User: The target is a DUF1508 domain-containing protein from Cyanobacteriota: MRAPAAERYVLRENCTGSYLSLNHQTQSIEGVSSVEAAWNYHSHEGAVNHALLIGQTHGETPDVVKLA

The starting design is a nanobody: QWQLVESGGGLVQAGGSLRLSCTASGFDILPFIMGWYRQTAGNEREWVAFIDSLGSTKYADSVKGRFTISRDNAKNTVYLQMNSLKPEDTAVYYCAAILNVILSGKPSRPTYWGQGTPVTVSS

The two are predicted to dock like this:
Amino acid sequence: MRAPAAERYVLRENCTGSYLSLNHQTQSIEGVSSVEAAWNYHSHEGAVNHALLIGQTHGETPDVVKLA
Amino acid sequence: QWQLVESGGGLVQAGGSLRLSCTASGFDILPFIMGWYRQTAGNEREWVAFIDSLGSTKYADSVKGRFTISRDNAKNTVYLQMNSLKPEDTAVYYCAAILNVILSGKPSRPTYWGQGTPVTVSS
Repeated sequence: MRAPAAERYVLRENCTGSYLSLNHQTQSIEGVSSVEAAWNYHSHEGAVNHALLIGQTHGETPDVVKLA
Repeated sequence: QWQLVESGGGLVQAGGSLRLSCTASGFDILPFIMGWYRQTAGNEREWVAFIDSLGSTKYADSVKGRFTISRDNAKNTVYLQMNSLKPEDTAVYYCAAILNVILSGKPSRPTYWGQGTPVTVSS
């Protein structure tokens, strides 16, 4: 369900504290230092699924962080 | 949980056309490179086409000019329009959602796969 003030989630790598963002030029998810640059997810389920997918190949599942 | 569901496969005569669809649930396809692969018995999966998050496309040489990949992010769906089909196109076609990841200098390509939809092209 789309909320009026949409809830947003970002992913954060535990070991670095970096947020994850899509770099369109490389077509890659990469670490960024600013939460404002992070890729936004609009559902908790989608954020969790994406975090788990990344964790399968990177050895660590990023945190799902809800934005205020 | 997440799902990729392909549809639109079947039996078609050579020279004919089919349109394959792949709809995702449980995740948003937007940040993914979406792709189609195909597989014949006894062989590894062969790449067919990619479409990136900006809509840029790439095709295997064997399908250029005949197949068109497209995406509709609002419907969470990717398509493969297959025209001028040949018996050599007979395969099980798989949808893939591929995420390129580079973290701490380590690249990876975690991928969601569909279960596949069979296509048979008869002469």

How does it sit on the target?

Model: The structures and binding effects described here are all computed, not measured. Numbering is sequential along each chain rather than following an antibody scheme.

The binder's CDR3 loop pairs its backbone with a target strand at Ile29 and lies against the helix carrying target Leu53, Thr57 and His58. CDR1 rests on target Trp39 and that same helix, while CDR2 meets target His24 and Gln27.

User: Is there any binding benefit from D52N?

Model: None. It's a large predicted liability. Asp52 in CDR2 rests against target Gln27, and with asparagine the binder cannot be placed reliably. The side chains are similar in size, so the charge or hydrogen-bonding pattern may matter, though that contact alone doesn't explain the loss.

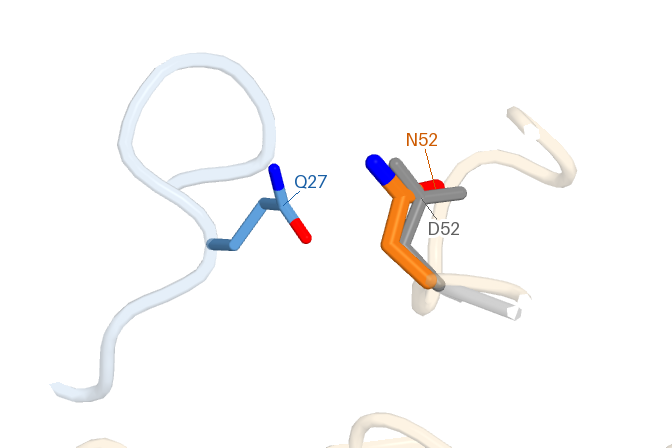
D52N beside target Gln27, with the old side chain gray, the new one orange and target residues blue. These views use one predicted model apiece and draw its polar contacts as dashes; only those that persist from model to model count as bonds in the text.

User: Could S104R boost affinity for the target?

Model: Yes, it's predicted to boost binding. Ser104 in CDR3 only grazes target Glu13 and Thr16, whereas arginine lies against both and Cys15, although binder Leu103 loses its Glu13 contact. A long, positive side chain plausibly suits this acidic neighborhood. This design becomes the running best.

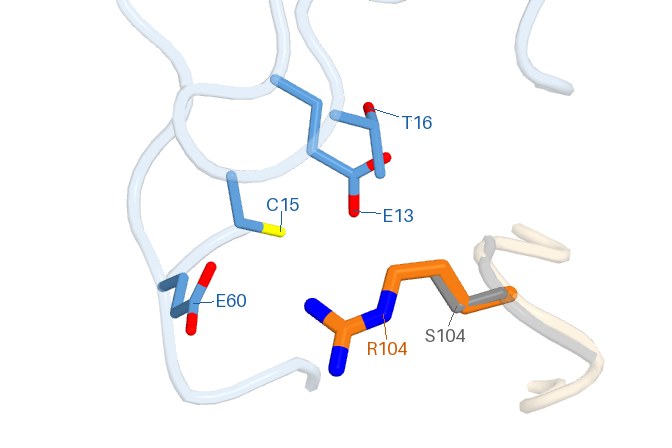
S104R with target Glu13, Cys15, Thr16 and Glu60.

User: Does K106R improve binding?

Model: No, it's roughly neutral in the prediction. Lys106 in CDR3 brushes target His58. Arginine packs there and hydrogen-bonds to that residue and to the backbone of target Thr57 and His58. Those bonds may merely replace bonds to water. Lys106 stays.

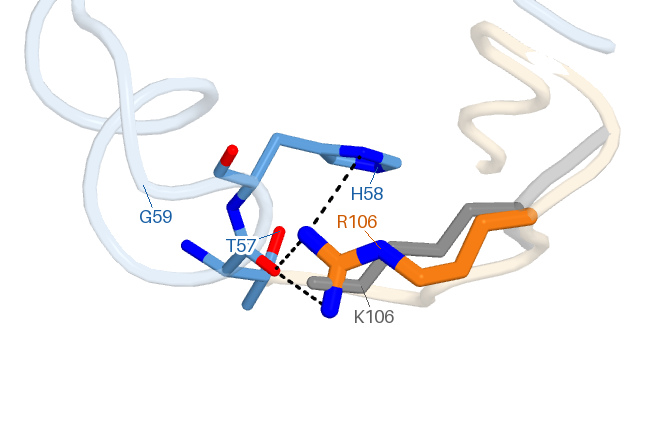
K106R with target Thr57, His58 and Gly59.

User: Is N100T better, worse or the same as the running best?

Model: Far worse, as modelled. Asn100 in CDR3 hydrogen-bonds to the backbone of target Gln27, touches Ser28 and pairs backbones with Ile29. Threonine yields no dependable bound arrangement, so the cause is unclear. Asn100 stays.

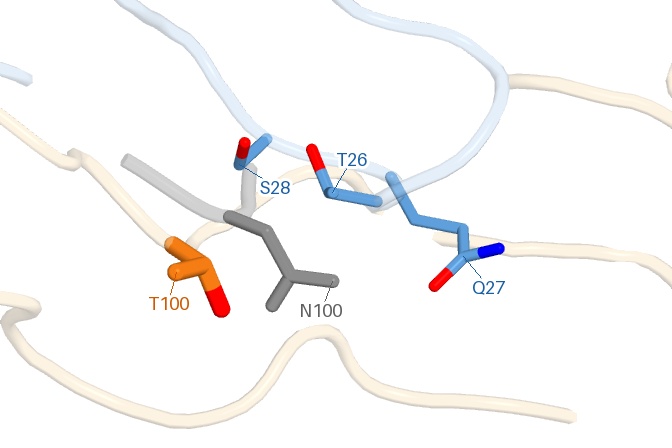
N100T with target Thr26, Gln27 and Ser28.

User: With L103I, does the binder become less sticky toward the target?

Model: Yes, it's expected to be less sticky. Leu103 in CDR3 sits against target Leu20, Glu30 and His58. Isoleucine trades Glu30 for Glu13, while binder Leu99 gains target His50. Both side chains are hydrophobic, so leucine's shape probably fits better, and it stays.

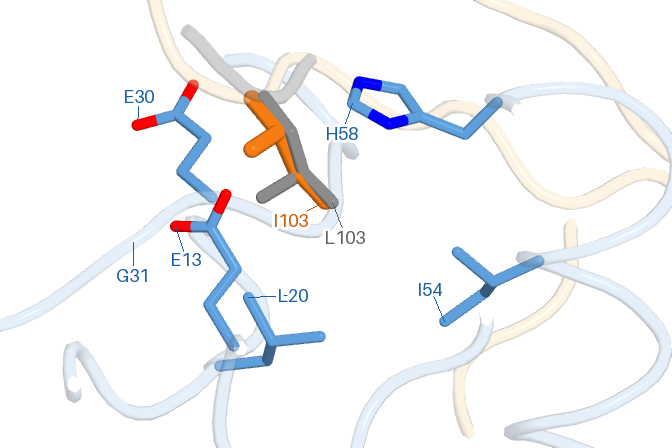
L103I with target Glu13, Leu20, Glu30 and His58.

User: Explain briefly how P110S changes binding.

Model: It boosts predicted binding. Pro110 in CDR3 leans on target Leu53 and Thr57. Serine gives up Leu53 but hydrogen-bonds to Thr57, which binder Ser108 stops doing. Elsewhere, binder Trp2, Ile33 and Ser53 gain contacts with target Leu53, Gln27 and His24 respectively, while binder Gln1 loses target Glu45 and binder Leu99 loses target Ile29. The gain may come from the hydroxyl or from this wider resettling. P110S joins S104R in the running best.

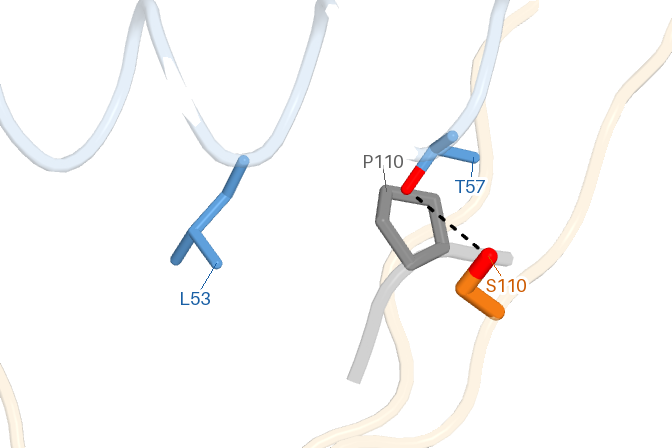
P110S with target Leu53 and Thr57.

User: Any binding benefit from S53D?

Model: None. It's a computed liability. Ser53 in CDR2 hydrogen-bonds to target His24 and Gln27. Aspartate keeps a His24 bond and reaches target Leu22, but it and binder Asp52 both lose Gln27. The small hydroxyl seems better suited to bridging these partners, so serine stays.

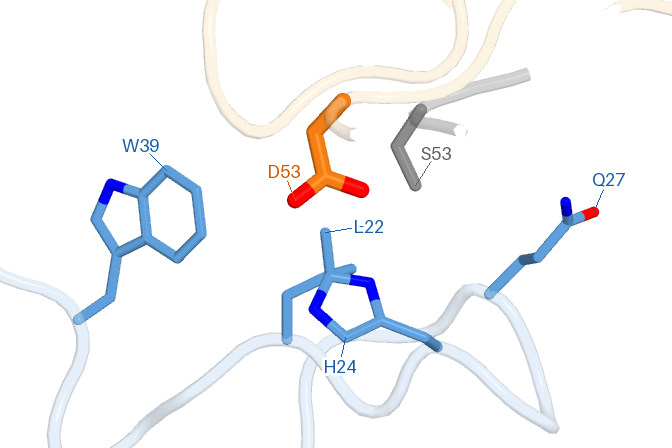
S53D with target Leu22, His24, Gln27 and Trp39.

User: Could S53N boost affinity?

Model: No, it's predicted to reduce binding. Asparagine also touches target Leu22, but loses serine's bonds to both His24 and Gln27. Since a neutral replacement suffers too, size or geometry is a likelier cause than charge alone. The edit is dropped.

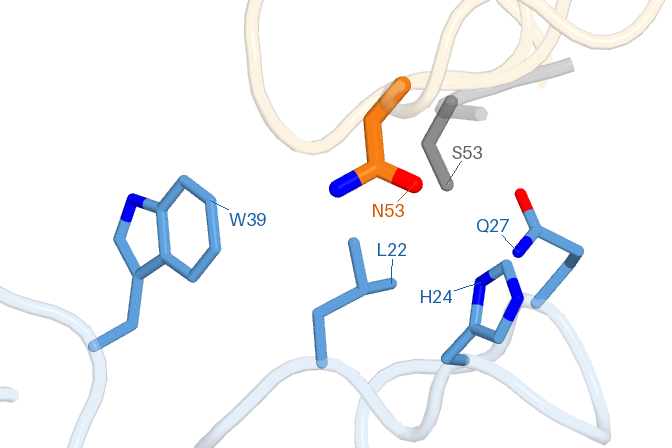
S53N with target Leu22, His24, Gln27 and Trp39.

User: Does I102L improve binding?

Model: No, it's modelled as roughly neutral. Ile102 in CDR3 touches target Ser28 and Glu30 and pairs backbones with Ile29. Leucine loses Ser28 but keeps the rest, suggesting that the backbone pairing matters more than side-chain shape. Ile102 stays.

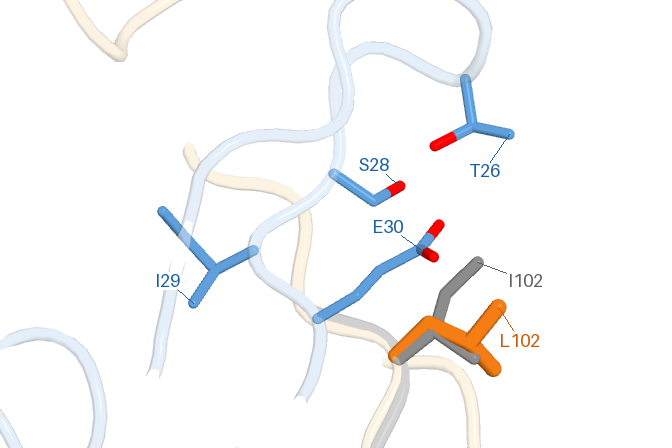
I102L with target Ser28, Ile29 and Glu30.

User: Is L99D better, worse or the same as the running best?

Model: Worse, by prediction. Leu99 in CDR3 nestles against target Leu53 and Ile54. Aspartate instead hydrogen-bonds to target His50. Binder Val101 gains target Ile29, but binder Phe32, Val101 and Ser108 lose contacts along the helix. A charge probably suits this hydrophobic patch poorly, and leucine stays.

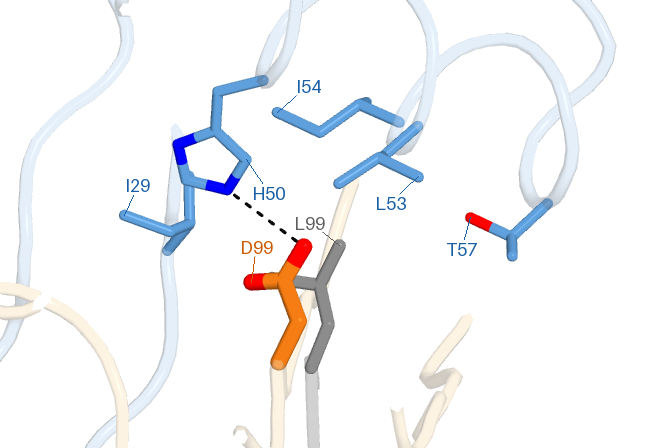
L99D with target His50, Leu53, Ile54 and Thr57.

User: With I33L, does the binder become less sticky?

Model: Yes, less sticky in the prediction. Ile33 in CDR1 touches target Gln27, while leucine makes no lasting target contact. Branching close to the backbone may hold isoleucine within reach. The edit is dropped.

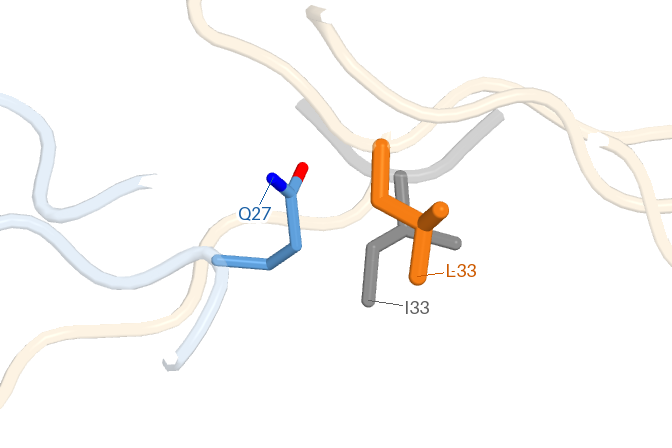
I33L with target Gln27.

User: Explain how Y112G changes binding.

Model: It sharply erodes predicted binding. Tyr112 in CDR3 lies on target Leu53 and hydrogen-bonds to that residue's backbone and to Thr57. Glycine keeps none of this, and binder Leu99, Val101 and Ser110 also lose helix contacts. The ring appears to brace the loop against the helix, and it stays.

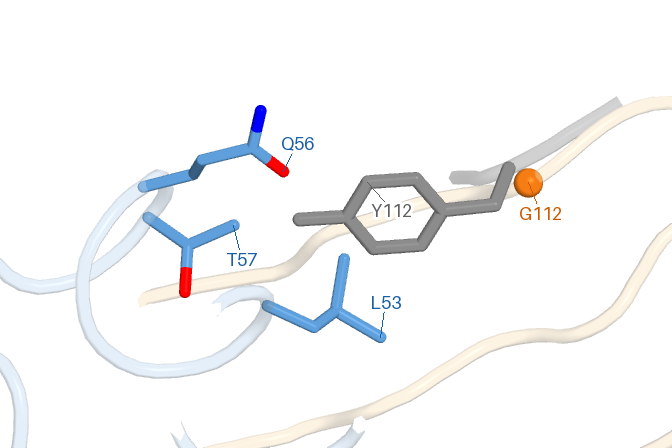
Y112G with target Leu53, Gln56 and Thr57.

User: Any binding benefit from L103Q?

Model: None. It's a large modelled liability. Here leucine touches target Glu13, Leu20, Glu30 and His58, and glutamine keeps only His58. Binder Arg104 also loses target Thr16, and binder Ser108 loses target Thr57 and His58. The milder loss with isoleucine suggests that both hydrophobicity and shape count. Leu103 stays.

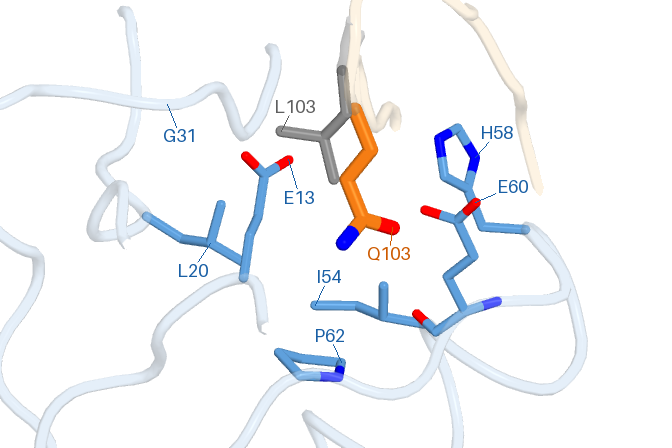
L103Q with target Glu13, Leu20, Ile54 and His58.

User: Could P31L boost affinity?

Model: Yes, it's expected to boost binding. Pro31 in CDR1 touches target Trp39 and His50. Leucine keeps both and adds Tyr41, so its longer hydrophobic side chain probably fills this aromatic patch more fully. P31L is carried into the running best.

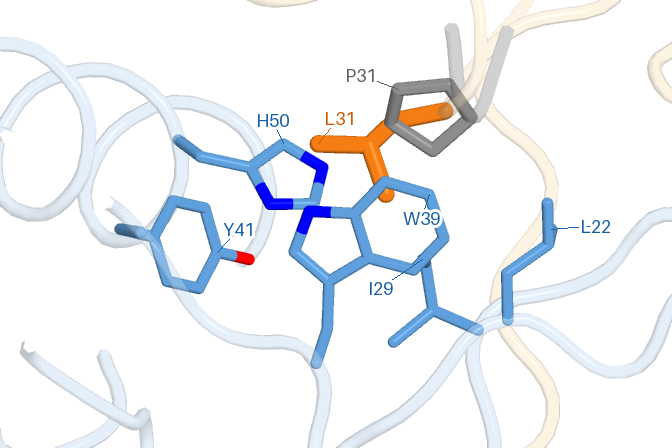
P31L with target Trp39, Tyr41 and His50.

User: Does I102T improve binding?

Model: No, computed binding is about level. Threonine exchanges isoleucine's packing against target Ser28 and Glu30 for hydrogen bonds to Ser28, which the backbones of binder Asn100 and Val101 now also engage. Pairing with target Ile29 again survives, which may explain the tolerance. Ile102 stays.

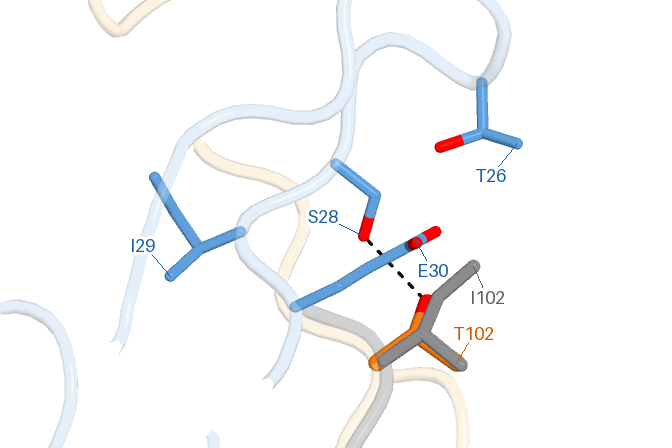
I102T with target Ser28, Ile29 and Glu30.

User: Is N100I better, worse or the same as the running best?

Model: About the same, as predicted. Isoleucine loses asparagine's bond to target Gln27 but keeps the Ser28 contact and Ile29 pairing, while binder Ile102 loses target Glu30. The Gln27 bond thus seems dispensable here. Isoleucine branches near the backbone just as threonine does, so branching alone cannot explain the N100T result, which also comes from an earlier running best. Asn100 stays.

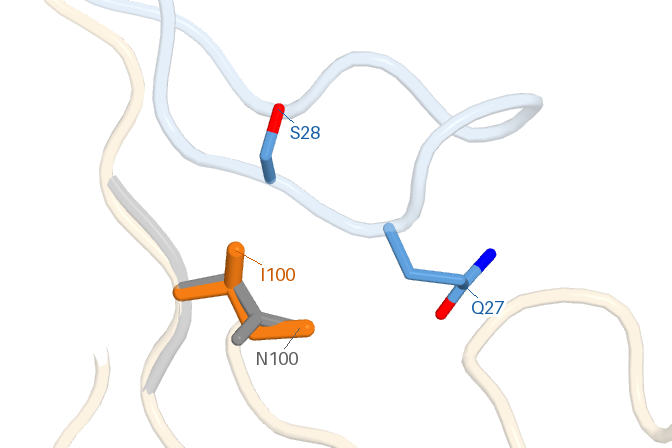
N100I with target Gln27 and Ser28.

User: With G26P, does the binder become less sticky?

Model: No, it's modelled as about equally sticky. The backbone of Gly26 in CDR1 hydrogen-bonds to target Asn49, whereas proline rests against Glu45, Gly46 and Asn49. Binder Gln1 loses its own Asn49 bond, and binder Phe27 replaces Trp2 against target Leu53. Gains and losses plausibly cancel, and glycine stays.

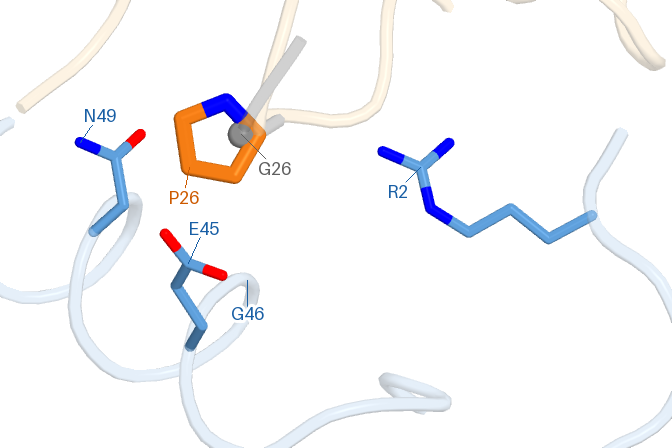
G26P with target Glu45, Gly46 and Asn49.

User: Which design is best overall?

Model: The P31L/S104R/P110S design, which has a confidently modelled interface and is predicted to bind far better than the start: QWQLVESGGGLVQAGGSLRLSCTASGFDILLFIMGWYRQTAGNEREWVAFIDSLGSTKYADSVKGRFTISRDNAKNTVYLQMNSLKPEDTAVYYCAAILNVILRGKPSRSTYWGQGTPVTVSS

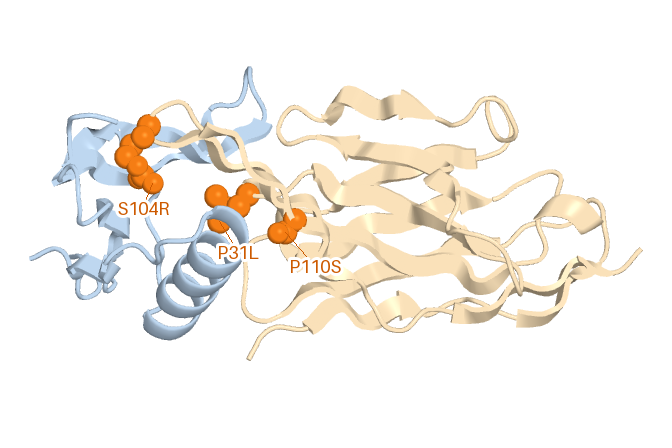
The whole final complex, with the target pale blue, the binder pale orange and the side chains changed by P31L/S104R/P110S as orange spheres.

User: What does this target want from a binder?

Model: The predictions favor a CDR3 that grips both strand and helix. On the binder, that means hydrophobic Leu99, a hydroxyl at Ser110 and aromatic Tyr112 along the helix, with Leu103 between target Leu20 and His58. They also favor a long, positive Arg104, which forms salt bridges with target Glu13 and Glu60 in the final model.

In the other loops, they favor Leu31 against the target's aromatic patch, and Ile33, Asp52 and a small Ser53 around target Gln27.

Binder positions 26, 102 and 106 accept the replacements tried without predicted gain, and position 100 accepts isoleucine but not threonine. The predictions argue against aspartate at 99, glutamine at 103, larger polar residues at 53 and removing the side chain at 112. Even conservative edits such as D52N, I33L and L103I are expected to weaken binding.